Side-chain changes in a nanobody against a DksA/TraR zinc finger protein

The target was a bacterial DksA/TraR C4-type zinc finger domain-containing protein, or one domain of it: MDSLAREARDALVQRGERLRSRARPPPSVPEPGSLLSEAERQELLDIDAALQRIAGGQFGRCERCGGAMGRHRLRAIPEARYCMTCATLGR

The starting binder was this nanobody: QVQLVESGGGMVQPGGSLRLSCAASGFIKNVLLMSWVRRAPGKGPEWVSDIVWDGDGTWYADSVKGRFTISRDNAKNTLYLQMNSLKPEDTALYYCARDARIGGVVRIHWGQGTQVTVSS

The site centered on target residues H72 to E79 and M84 to R91, with a helical patch around A39 to E43. The nanobody's CDR1 lay against target R73, A76 and I77, and CDR2 met H72. CDR3 reached both the R73 to E79 segment and the helical patch, while framework residues covered the stretch from M84 onward. Residues are numbered sequentially along each chain, not by an antibody scheme.

All structures and binding outcomes here were predicted by computation, not measured. Each mutant was made from, and compared with, the best design so far, called the baseline.

The first change, K29L, replaced a CDR1 lysine that had no lasting contact with the target. The predicted effect was positive, and the mutant became the baseline. Leucine made no lasting contact either, but binder V106 now rested against target E79. Any benefit was probably indirect, perhaps through the way the loops settled.

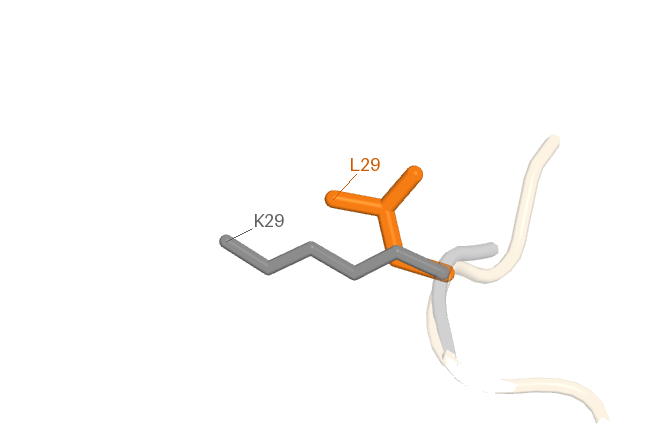
Binder change K29L, with the old side chain gray and the new one orange; target residues, blue in close-ups, are too distant to appear here. The close-ups each come from a single predicted structure, whose polar contacts are dashed; the discussion ignores those that don't recur across predictions.

S35Y and D99L were made together. Binder S35 in CDR1 only grazed target M84, while D99 in CDR3 formed a salt bridge with target R73 and lay against I77. By the model, this mutant was far less likely to bind, and it could not be placed reliably on the target. Loss of the charge pair, crowding by tyrosine, or both may have been responsible.

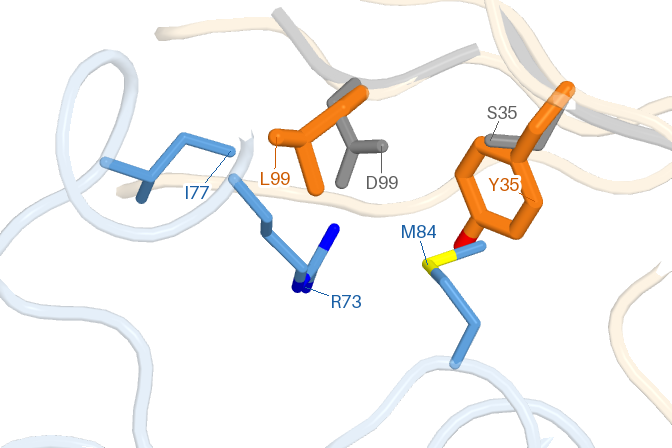
S35Y and D99L laid onto the baseline's pose, with target R73, I77 and M84.

D50Y exchanged a CDR2 aspartate that touched target H72 and hydrogen-bonded to it. The predicted effect was strongly negative. No dependable binding arrangement emerged, plausibly because a bulky ring could not reproduce the close polar contact of a short carboxylate.

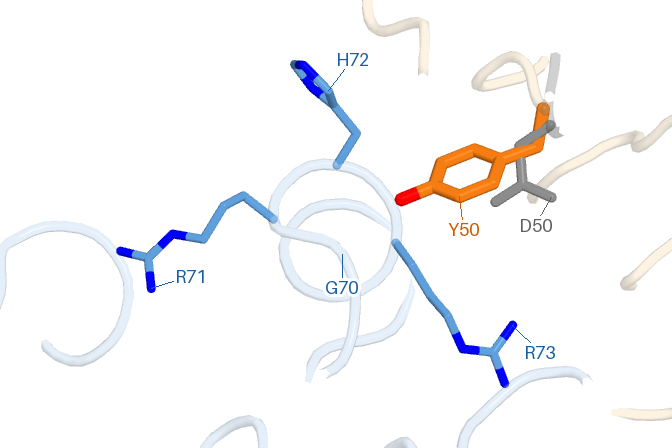
D50Y beside target G70, R71, H72 and R73.

W59Q changed another CDR2 residue, a tryptophan that leaned on the same target histidine. The mutant was much less likely to bind, by the model, and its position on the target was uncertain. Glutamine probably could not replace the broad aromatic face offered to H72.

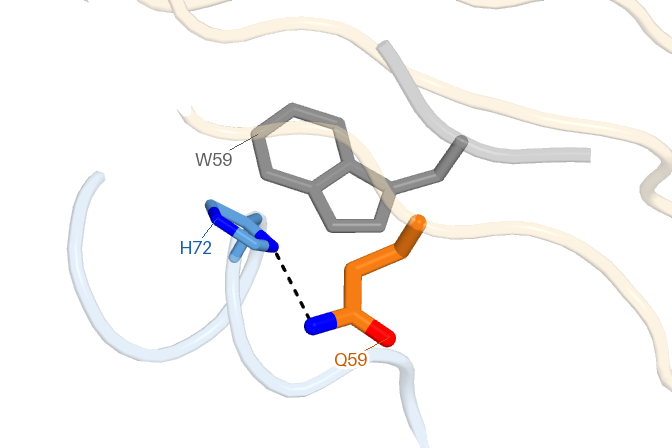
W59Q with target H72.

D99E added a methylene group to the binder aspartate that paired with target R73 and touched I77. The model rated this mutant more likely to bind, and the change was carried forward. Glutamate kept those interactions and also packed against R73, although binder L33 lost contact with target A76. The extra reach seemed to improve the fit while preserving the charge pair.

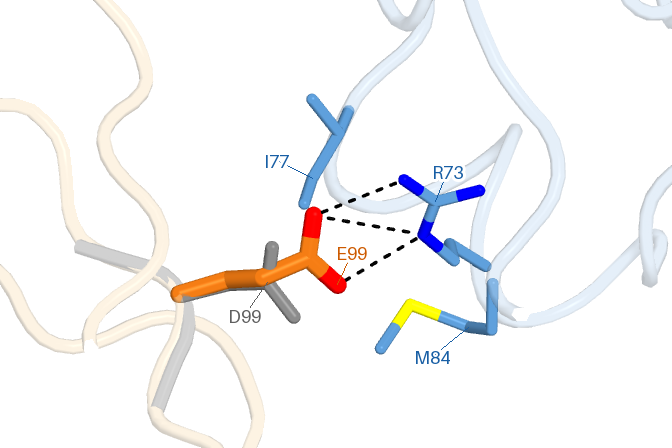
D99E with target R73, I77 and M84.

G104N put a side chain on a CDR3 glycine that only brushed target R15, E43 and E79. The predicted effect was negative. Asparagine settled against target E43, but binder V105 lost target Q42 and E43, and binder V106 lost E79. The new contact apparently came at the price of displacing the neighboring part of the loop.

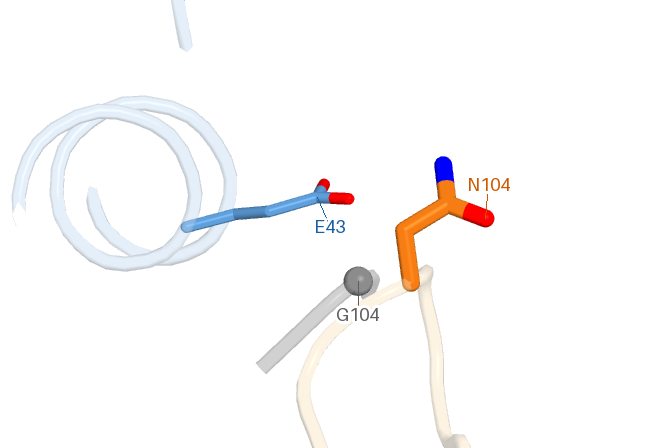
G104N next to target E43.

E99R reversed the charge of the binder glutamate that bridged to target R73 and lay against I77. By the model, binding became far less likely. No reliable complex was obtained, which was consistent with an attractive pair having become two mutually repelling arginines.

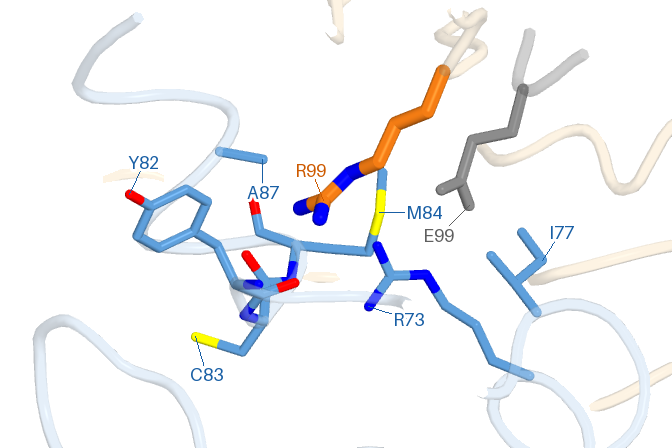
E99R laid onto the baseline's pose, among target residues including R73, I77 and M84.

G104K placed lysine where the binder glycine had lightly met target R15, E43 and E79. The predicted effect was strongly negative. Lysine only skimmed target E40 and E43, forming no salt bridge, while binder V105 came away from E43 and binder V106 from E79. Nearby opposite charges evidently did little for a side chain that unsettled the loop.

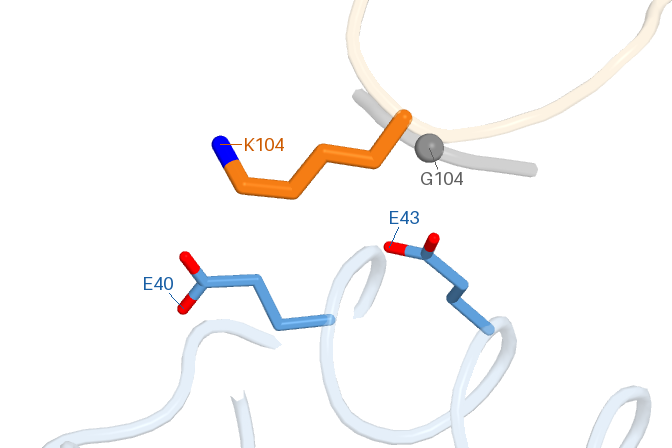
G104K near target E40 and E43.

E99W substituted a large aromatic group for the acid that engaged target R73 and I77. The model made this mutant far less likely to bind. Tryptophan lay against target I77 and M84, but the salt bridge was gone, and binder L33, V105 and V106 lost their contacts with target R73, E43 and E79, respectively. Its bulk may have compounded the loss of charge by shifting its neighbors.

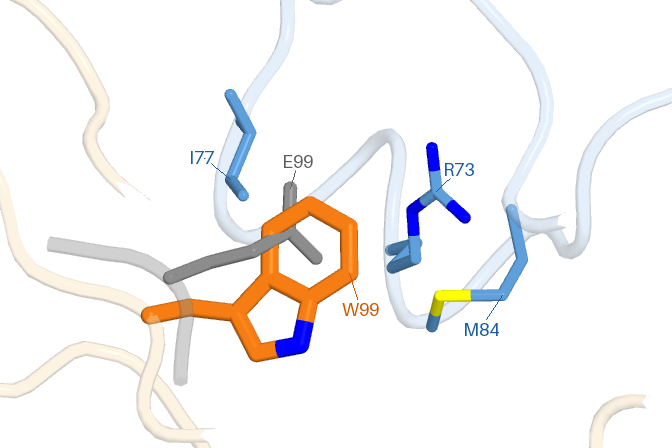
E99W with target R73, I77 and M84.

V105D changed the CDR3 valine that nestled against A39, Q42 and E43 on the target helix. The predicted effect was large and negative. Aspartate gave up that packing and sat close to target D46, and binder E99 no longer packed against target R73. Burdening an acidic surface with another acid, while removing a nonpolar contact, was the likely cause.

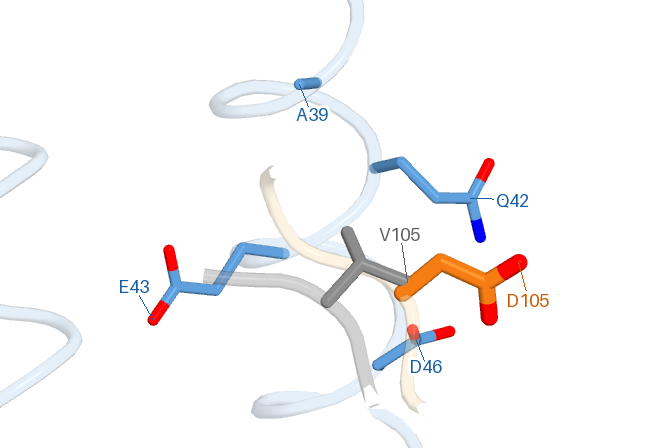
V105D with target A39, Q42, E43 and D46.

V52L and D54E together lengthened two CDR2 residues, neither of which touched the target consistently. The mutant was more likely to bind, by the model, and both changes joined K29L and D99E in the baseline. The new side chains also lacked steady contacts, although binder W47 now reached target H72. A subtle repositioning was possible, but the contacts gave no clear explanation, and neither change could be credited alone.

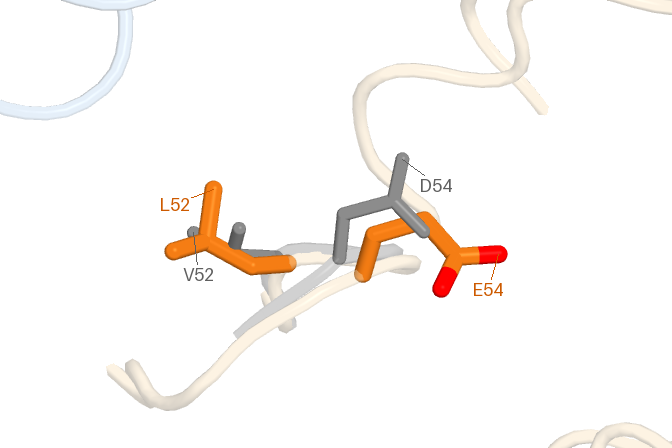
V52L and D54E, with no target residue near enough to be drawn.

V105T swapped a methyl for a hydroxyl on the valine resting against target A39, Q42 and E43. The predicted effect was negative. Threonine hydrogen-bonded to the backbone of target A39 but lost the valine's packing. Together with the larger penalty for aspartate, this suggested that nonpolar contact was worth more here than a new hydrogen bond.

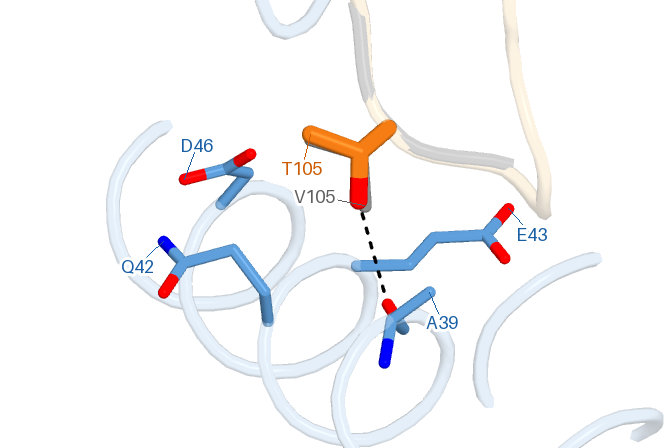
V105T beside target A39, Q42, E43 and D46.

L33V and S35K were combined in CDR1, where the leucine lay against target R73 and the serine just reached M84. Binding was far less likely, by the model, and no trustworthy placement was found. Valine may have fallen short of R73, or lysine may have brought unwelcome bulk and positive charge near it. The two effects could not be separated.

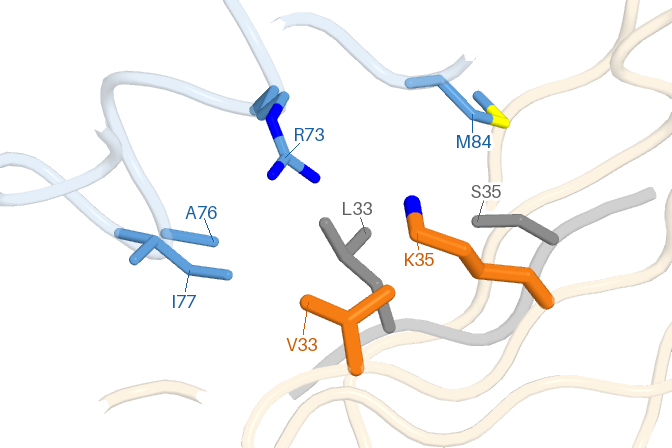
L33V and S35K with target R73, A76, I77 and M84.

E99F put phenylalanine in place of the glutamate that paired with target R73 and touched I77. The model judged the mutant less likely to bind. The ring contacted target R73, I77 and M84, while binder L33 lost R73 and binder V106 lost target E79. Wider nonpolar contact apparently did not repay the missing salt bridge, although this ring cost less than tryptophan had.

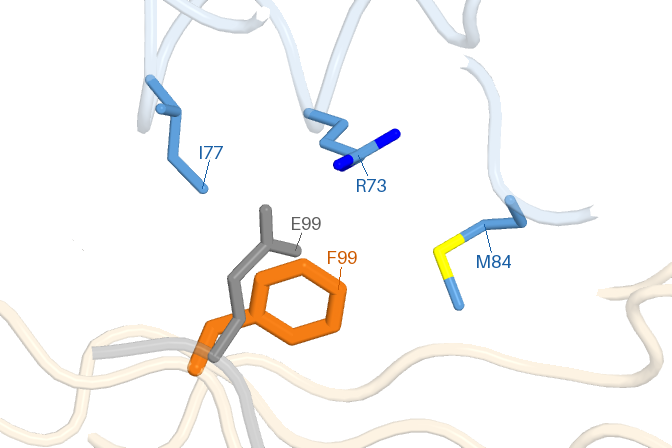
E99F with target R73, I77 and M84.

G104K was then made on the baseline carrying L52 and E54, whose glycine still lay at the fringe of target R15, E43 and E79. The predicted effect was strongly negative. This time lysine packed against target E43, but binder V105 lost that residue and binder V106 lost E79. The same pattern in both backgrounds pointed to a local problem of loop fit.

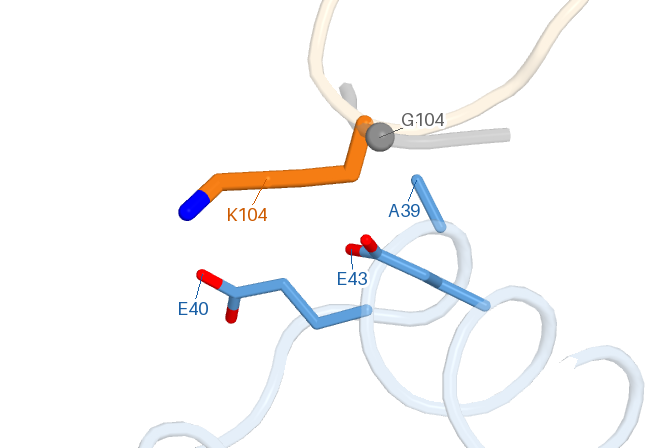
G104K with target A39, E40 and E43.

W59S and E99D shortened both the tryptophan against target H72 and the glutamate against target R73 and I77. The mutant was much less likely to bind, by the model. Aspartate kept the salt bridge and the I77 contact, but serine scarcely reached H72. Binder L33, L52 and the T58 backbone picked up contacts with that histidine, while W47 lost its packing and D50 its hydrogen bond there. The backbone hydrogen bond from binder P45 to target T85 also disappeared. The rearrangement suggested a cost for removing tryptophan, but aspartate had already fared worse than glutamate at 99, so both changes may have contributed.

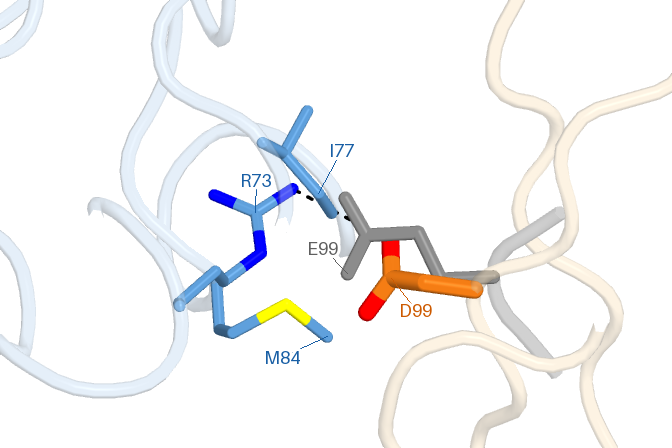
E99D with target R73, I77 and M84.

G104H introduced a ring at the glycine that glanced off target R15, E43 and E79. The predicted effect was negative. Histidine lay against target A39, E40 and E43 and hydrogen-bonded to E43, while binder V105 lost A39 and E43 and binder V106 lost E79. Like asparagine and lysine, it seemed to compete with V105 for the helix. Glycine may also have allowed a backbone shape that other residues adopt less easily.

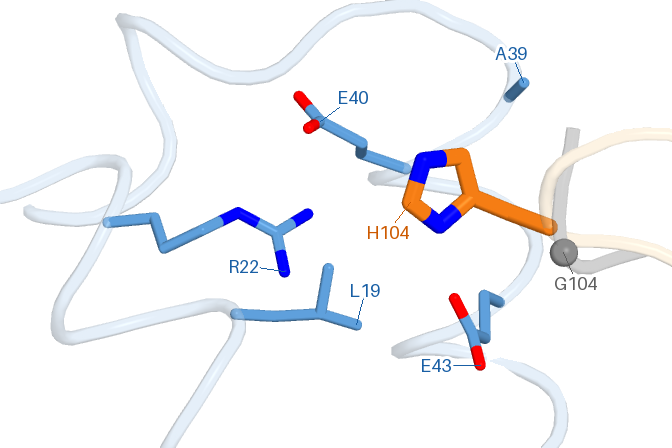
G104H with target L19, R22, A39, E40 and E43.

V106A trimmed the CDR3 valine that rested on target I77 and E79. The predicted effect was about neutral, and the baseline kept its valine. Alanine made only faint contact with those residues, binder I108 gained target M84, and binder W47 lost target H72. The valine's packing thus appeared dispensable or readily offset, so its loss of E79 in earlier mutants was probably more a symptom of loop movement than a cause of their decline.

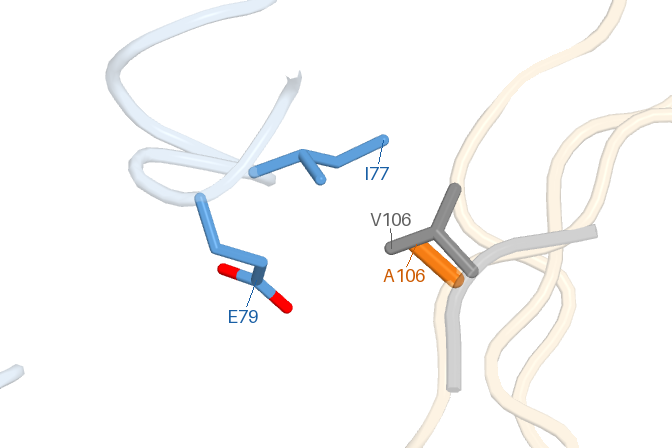
V106A with target I77 and E79.

The best design overall carried K29L, V52L, D54E and D99E. By the model, it was far more likely to bind than the starting nanobody, and its interface was predicted with confidence.

Its sequence was: QVQLVESGGGMVQPGGSLRLSCAASGFILNVLLMSWVRRAPGKGPEWVSDILWEGDGTWYADSVKGRFTISRDNAKNTLYLQMNSLKPEDTALYYCAREARIGGVVRIHWGQGTQVTVSS

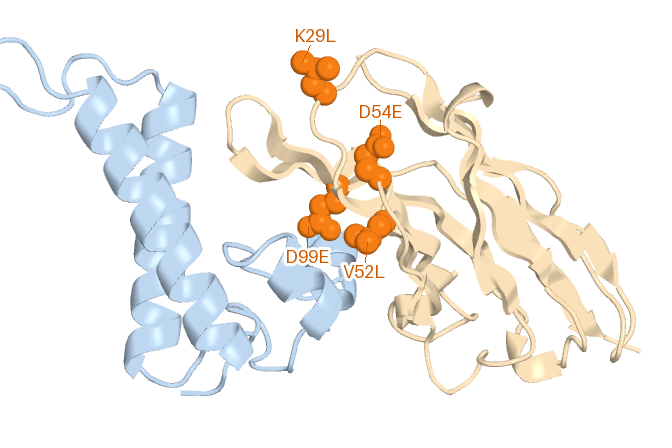
The final complex, with the target pale blue, the binder pale orange and the side chains that differ from the start as orange spheres.

Taken together, the predictions favored an acid at binder position 99 to pair with target R73, with glutamate ahead of aspartate and of the aromatic or basic replacements. Around target H72, they favored the short hydrogen-bonding D50 and the broad aromatic W59. Against the acidic target helix, they preferred glycine at binder 104 followed by a compact nonpolar valine, while position 106 tolerated alanine. Away from direct contact, they favored binder L29 and the pairing of L52 with E54.

The rest of the modeled interface was not tested by single changes. Binder L32 and L33 lay on target I77 and R73, and binder R101 bonded to target E79 and the A76 backbone. Framework residues V37, P45, W47, Y95 and W110 presented a largely nonpolar face to the target between M84 and R91.

The predictions argued against like charges facing target R73 or D46, larger residues at binder 104, polar replacements at 105, and the combinations that enlarged binder S35. On this target, they favored preserving the salt bridge and the fit of CDR3 over adding contacts that disturbed either.